# Mutations in a minibinder against a bacterial HEPN domain-containing protein

The target was a bacterial HEPN domain-containing protein: MNFEEAIKLCHEKDPRYSPQSYHLVRMALDAAQKQVHGEEKKGSKKTNRHVTGKELLEGFRQHTLETYGPLSFALLNNWGIKKSVDVGNIVFNIIDTKLFGRSAEDQIEDFVNIYDFKEAFLKPFEPKEKYPKP

The starting minibinder was: MREIIKKLIAAIRELLRLVKRVLSAEDSEEAFRRGEKDARRINRILREIRRYLRELWREYRKEAAQ

The predicted pose of the binder on its target:
């Protein structure tokens, strides 16, 4: 089963999250793995590249901001991702398709209230108090 | 000043076109990848708009001082 097929199954079972949200979480996972474990070498043996829920959520924050900038908050809401637990729900939906491996340590609670989405995705783009001086 | 206003209008029109395309993208990996490229372009256009607004402000000050 490829990832596009897994997304279709996930969306049919759980329509809270758009297919694009699954693509974003996949990119965030790749980003988190690079941050924690470094770049994957060509031809190297498969290694444990597991990241914690908190590590995934930090990668998600950084990647989303880098890619979408000021559009981030609106786009996430459009796709159904409003709280950090939503990222966790997406992850476990994918795990249920058997496409991702599961660690015994993986818990949905690791995704609950990790950071506030307005603080993460709106606050960096708040306008400064005044127009620039002439 | 008219030239800066024309550039600003064009940038805003392109910004709106790209935002609409990103928000209405199809449910495919290809559309997702296009959305990533469009978002990077949106970020660049926002910087251009800020630059044009600064230029307009400077031109306005120069004319008001004369």
């Amino acid at each position: 089963m490829n990832f596009e097929e897994a997304i279709k199954l996930c969306h049919e079972k759980d329509p809270r999250y758009s297919p694009q949200s699954y693509h974003l979480v996949r990119m965030a996972l790749d980003a988190a793995q690079k941050q924690v474990h470094g770049e994957e070498k060509k031809g190297s043996k498969k290694t444990n590249r597991h990241v914690t829920g908190k590590e995934l959520l930090e990668g998600f924050r950084q990647h989303t901001l880098e890619t979408y900038g000021p559009l981030s908050f609106a786009l996430l809401n459009n796709w159904g991702i409003k709280k950090s637990v939503d990222v966790g729900n997406i992850v476990f939906n994918i795990i249920d398709t058997k496409l991702f491996g599961r660690s015994a340590e993986d818990q949905i609670e690791d995704f609950v209230n990790i950071y506030d989405f307005k603080e993460a995705f709106l606050k960096p783009f708040e306008p400064k108090e005044k127009y620039p001086k002439p | 000043m008219r030239e800066i206003i024309k550039k600003l209008i064009a940038a805003i029109r392109e910004l709106l076109r790209l935002v609409k395309r990103v928000l209405s993208a199809e449910d495919s990996e290809e559309a997702f990848r296009r959305g990533e490229k469009d978002a990077r372009r949106i970020n660049r256009i926002l910087r251009e708009i800020r630059r044009y607004l600064r230029e307009l402000w400077r031109e306005y000050r120069k004319e008001a001082a004369q």

All structures and binding effects described here were computed rather than measured, and would need to be confirmed by experiment.

## L46E

The predicted interaction between the target and the L46E variant was essentially unaffected. Glutamate rested against the target's P70 from the binder's second helix, as leucine had, suggesting that this contact did not require a hydrophobic residue. The starting design remained the parent.

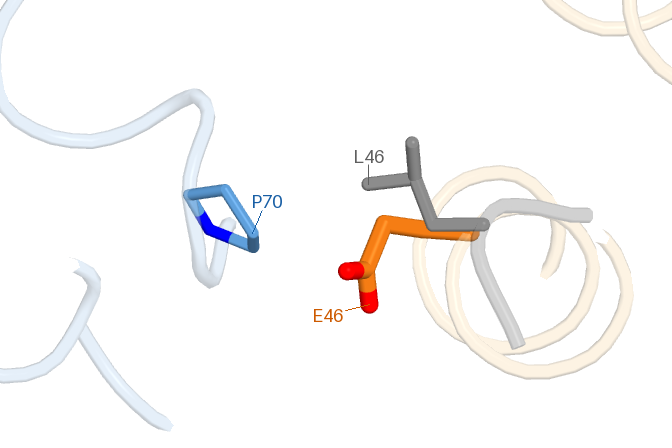
L46E beside target P70, with the old side chain in gray, the new one in orange and target residues in blue. Here and below, any dashes link polar atoms that lie close in one sampled model; the text goes by what most predictions agree on, which may be fewer bonds.

## A39G

Compared with the parent, A39G gave stronger predicted binding and was carried forward. Alanine, in the second helix, had packed against target Y68, whereas glycine only grazed target T67 and Y68. New hydrogen bonds joined binder E36 to target H63, the binder R40 backbone to that of target T67, and binder N43 to the target E66 backbone. Removing the methyl group may have let the helix settle closer.

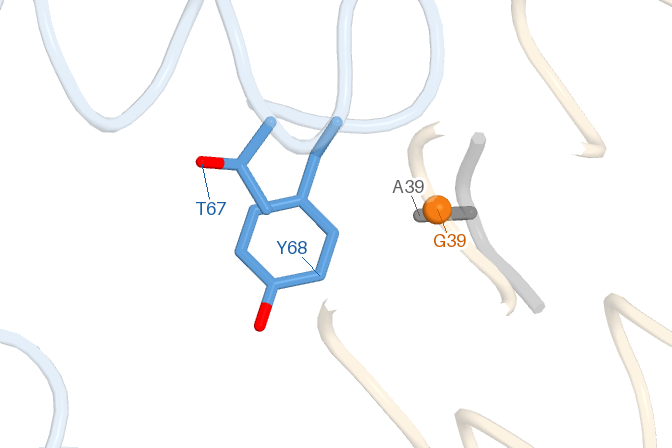
A39G with target T67 and Y68.

## E29A and R40E

When E29A and R40E were applied, modelled binding weakened greatly, and the binder could not be placed reliably. In the parent's second helix, E29 had lain against target H23 and made a backbone hydrogen bond to target E4, while R40 had bonded to target T67, backbone to backbone. Lost packing or the charge reversal could have been responsible; the two were not separated.

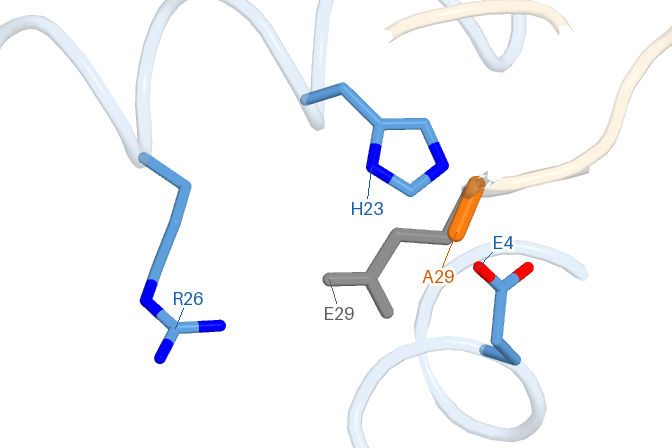
E29A with target E4, H23 and R26.

## D27G and G35K

The computed interaction benefited from D27G and G35K, and this design became the parent. In the binder's loop, aspartate had packed against target P19, whereas glycine only brushed target P19, Q20 and H23. In the second helix, lysine extended a faint contact with target Y68 to Q20 and W79. Binder V22 also gained packing against target Y68, but neither mutation could be credited alone.

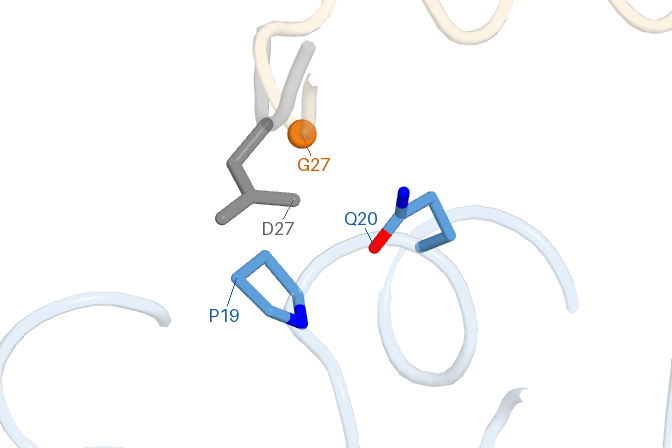
D27G with target P19 and Q20.

## G27L

Against the parent, G27L was predicted to bind far more weakly. Leucine restored the loop's packing against target P19, but binder V22 lost its contacts with target Y68 and L71. The bulky side chain may have shifted the binder at the expense of those hydrophobic contacts.

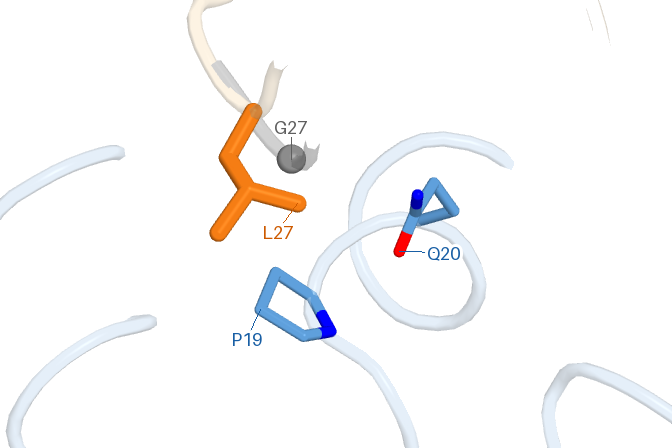
G27L with target P19 and Q20.

## L23F

With L23F applied, binding was expected to strengthen, and the mutation was kept. Leucine, in the first helix, had reached target L75 and N78; phenylalanine retained both and added L71 and A74. The broader ring probably covered this largely hydrophobic patch more fully. Binder I42 also took over from V22 in contacting target L71.

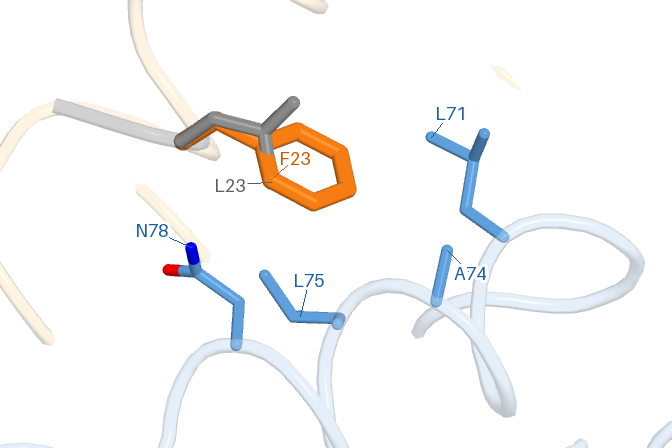
L23F with target L71, A74, L75 and N78.

## E36F

The modelled interaction between the target and the E36F variant suffered badly. This second-helix position still met target T67 and gained packing against target M27 and H63, but its hydrogen bond to the histidine disappeared. Extra nonpolar contact apparently could not replace that bond.

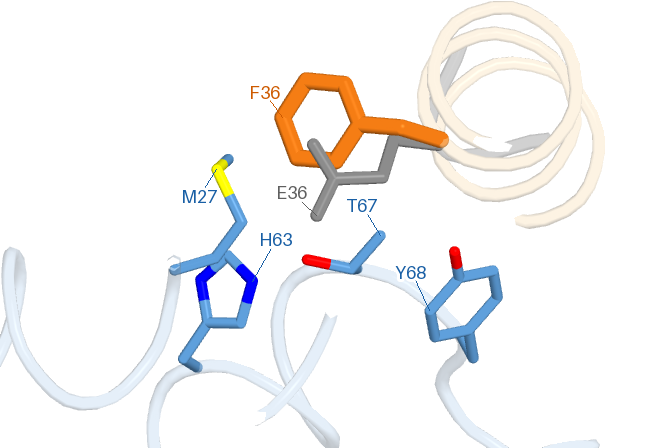
E36F with target M27, H63, T67 and Y68.

## E29Q

E29Q and the parent were about equivalent in predicted binding, so glutamate stayed. Glutamine preserved the backbone hydrogen bond to target E4 and the packing against target H23. It also removed a negative charge close to E4, suggesting that this repulsion had cost little.

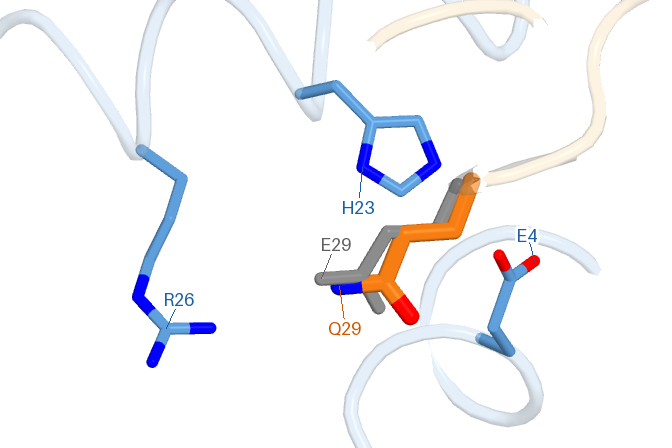
E29Q with target E4, H23 and R26.

## G27S and E36L

When G27S and E36L were applied, computed binding weakened. Serine pressed against target P19 and Q20, which glycine had only skimmed. Leucine kept contact with target T67 and added M27, but lost the hydrogen bond to target H63. That loss echoed E36F, although the loop mutation may also have contributed.

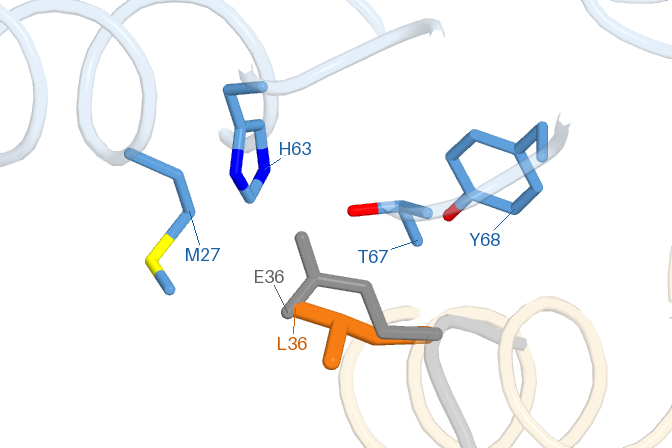
E36L with target M27, H63, T67 and Y68.

## V22R

The predicted interaction suffered severely with V22R, and no dependable binding arrangement emerged. Valine, in the first helix, had nestled against target Y68 and L75. A long, charged arginine was probably hard to accommodate between those side chains.

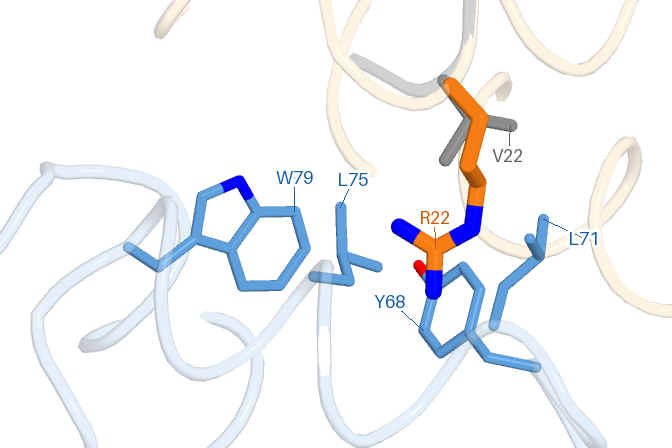
V22R laid onto the parent's pose, with target Y68, L71, L75 and W79.

## I42R

Relative to the parent, I42R was far weaker in modelled binding. Isoleucine had packed against target L71 from the second helix, whereas the variant's position on the target was uncertain. Burying a bulky, charged group against leucine was a plausible cause.

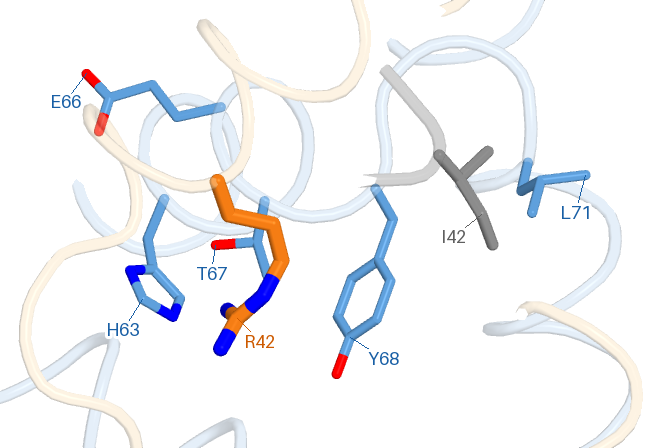
I42R laid onto the parent's pose, with target H63, E66, T67, Y68 and L71.

## F32V

With F32V in place, binding was expected to weaken. From the second helix, phenylalanine had spanned target Q20, H23, L24, M27 and W79. Valine no longer reached L24 or W79, probably leaving this site underfilled.

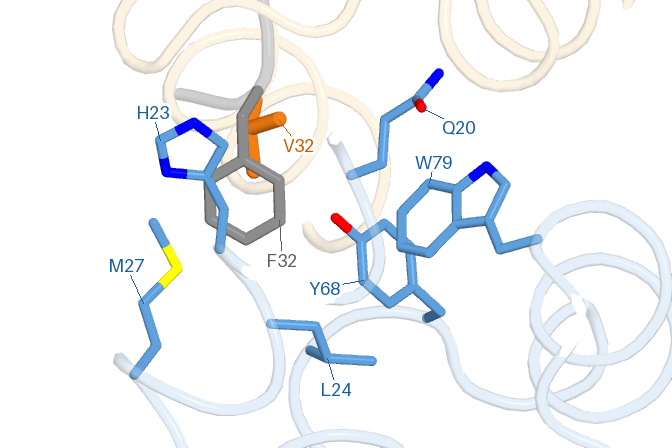
F32V with target Q20, H23, L24, M27, Y68 and W79.

## I42V

The computed interaction was largely unaffected by I42V, and the parent was retained. Valine still met target L71, which binder V19 now also contacted. A slightly smaller hydrophobic residue thus seemed sufficient here.

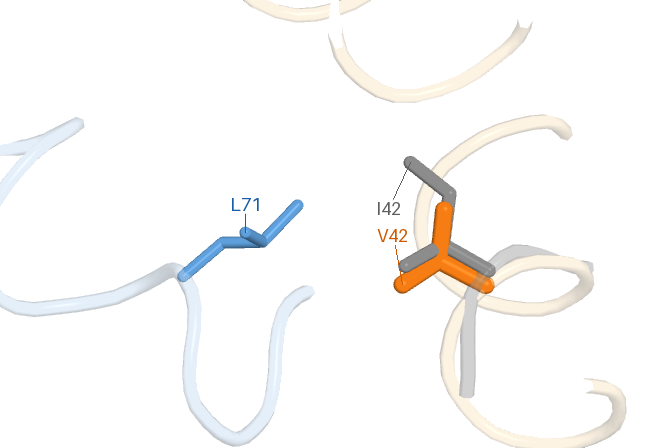
I42V with target L71.

## F32L

F32L was predicted to bind far more weakly than the parent. Leucine kept contact with target Q20, H23 and W79 but lost L24 and M27. Both aliphatic replacements pointed to a need for the ring's reach, although the contacts did not explain why leucine fared worse than valine.

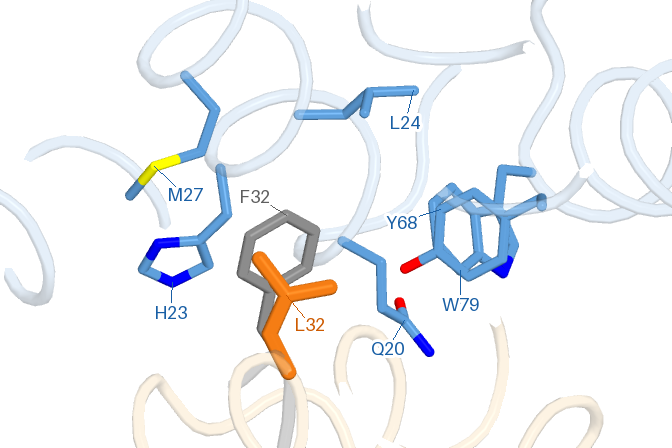
F32L with target Q20, H23, L24, M27, Y68 and W79.

## R33V

When R33V was applied, modelled binding persisted about unchanged, and the mutation was not adopted. Arginine, in the second helix, had only grazed target M27, and valine made no consistent contact, as might be expected of a peripheral position.

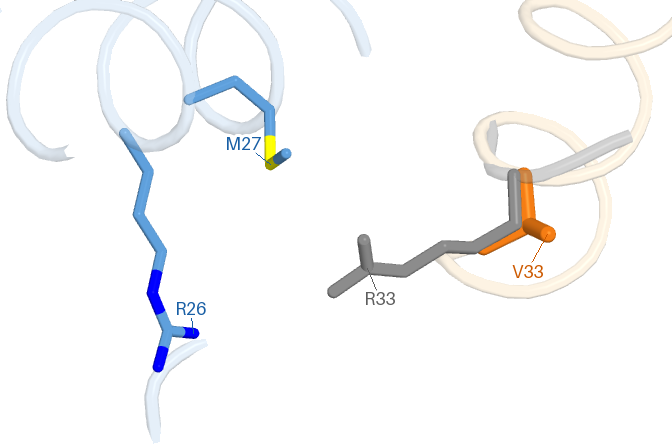
R33V with target R26 and M27.

## G39V and N43R

The predicted interaction suffered greatly with G39V and N43R. Valine packed against target Y68 and L71 where glycine had made only light contact, and arginine kept asparagine's hydrogen bond to the target E66 backbone but not to T67. Binder V22, F23 and E36 lost their links to target Y68, L71 and H63, respectively. Valine may have wedged the helix away, consistent with A39G, but its effect was not isolated.

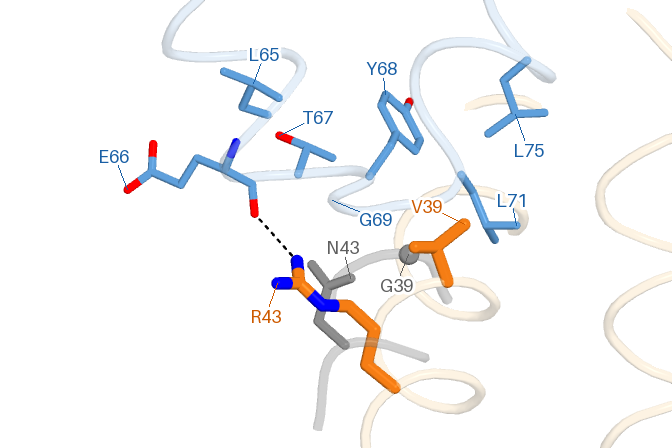
G39V and N43R with target L65, E66, T67, Y68, G69, L71 and L75.

## F23E

Set against the parent, F23E gave far weaker computed binding. The ring's contacts with target L71, A74, L75 and N78 vanished, and glutamate found no stable partner, presumably because its charge suited this patch poorly. New backbone hydrogen bonds from the binder's loop to target Q20 and H23 did not compensate.

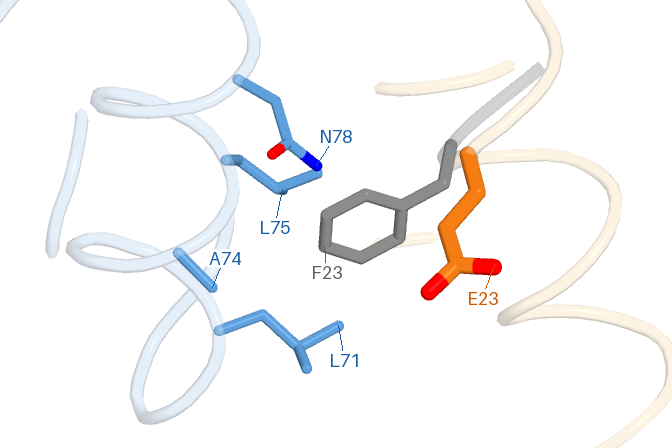
F23E with target L71, A74, L75 and N78.

## L23F, D27G, G35K and A39G together

The best design carried these four mutations. Its interface was modelled with confidence, and its predicted binding was far stronger than that of the starting minibinder.

Its sequence was: MREIIKKLIAAIRELLRLVKRVFSAEGSEEAFRRKEKDGRRINRILREIRRYLRELWREYRKEAAQ

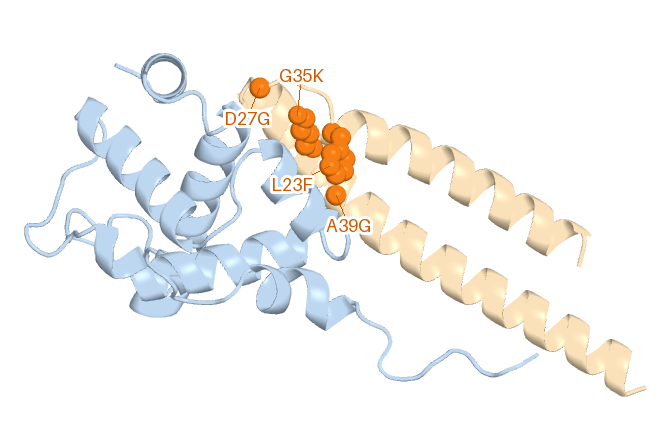
The final complex, with the target in pale blue, the binder in pale orange and the mutated side chains as orange spheres.

The predictions favored a binder anchored by two aromatic residues: F23 on the target's L71, A74, L75 and N78, and F32 across its Q20, H23, L24, M27 and W79. Compact hydrophobic residues supported them, with valine at binder position 22 and isoleucine or valine at 42. Glycine was preferred at 39, alongside hydrogen bonds from binder E36 to target H63, and from binder N43 and the R40 backbone to the target backbone around T67. Binder G27 and K35 were favored as a pair, while positions 29, 33 and 46 each tolerated a substitution.

The predictions argued against arginine at binder positions 22 and 42, glutamate at 23, leucine at 27, smaller aliphatic residues at 32 and nonpolar replacements at 36. They also disfavored E29A with R40E and G39V with N43R, although these were assessed only as pairs.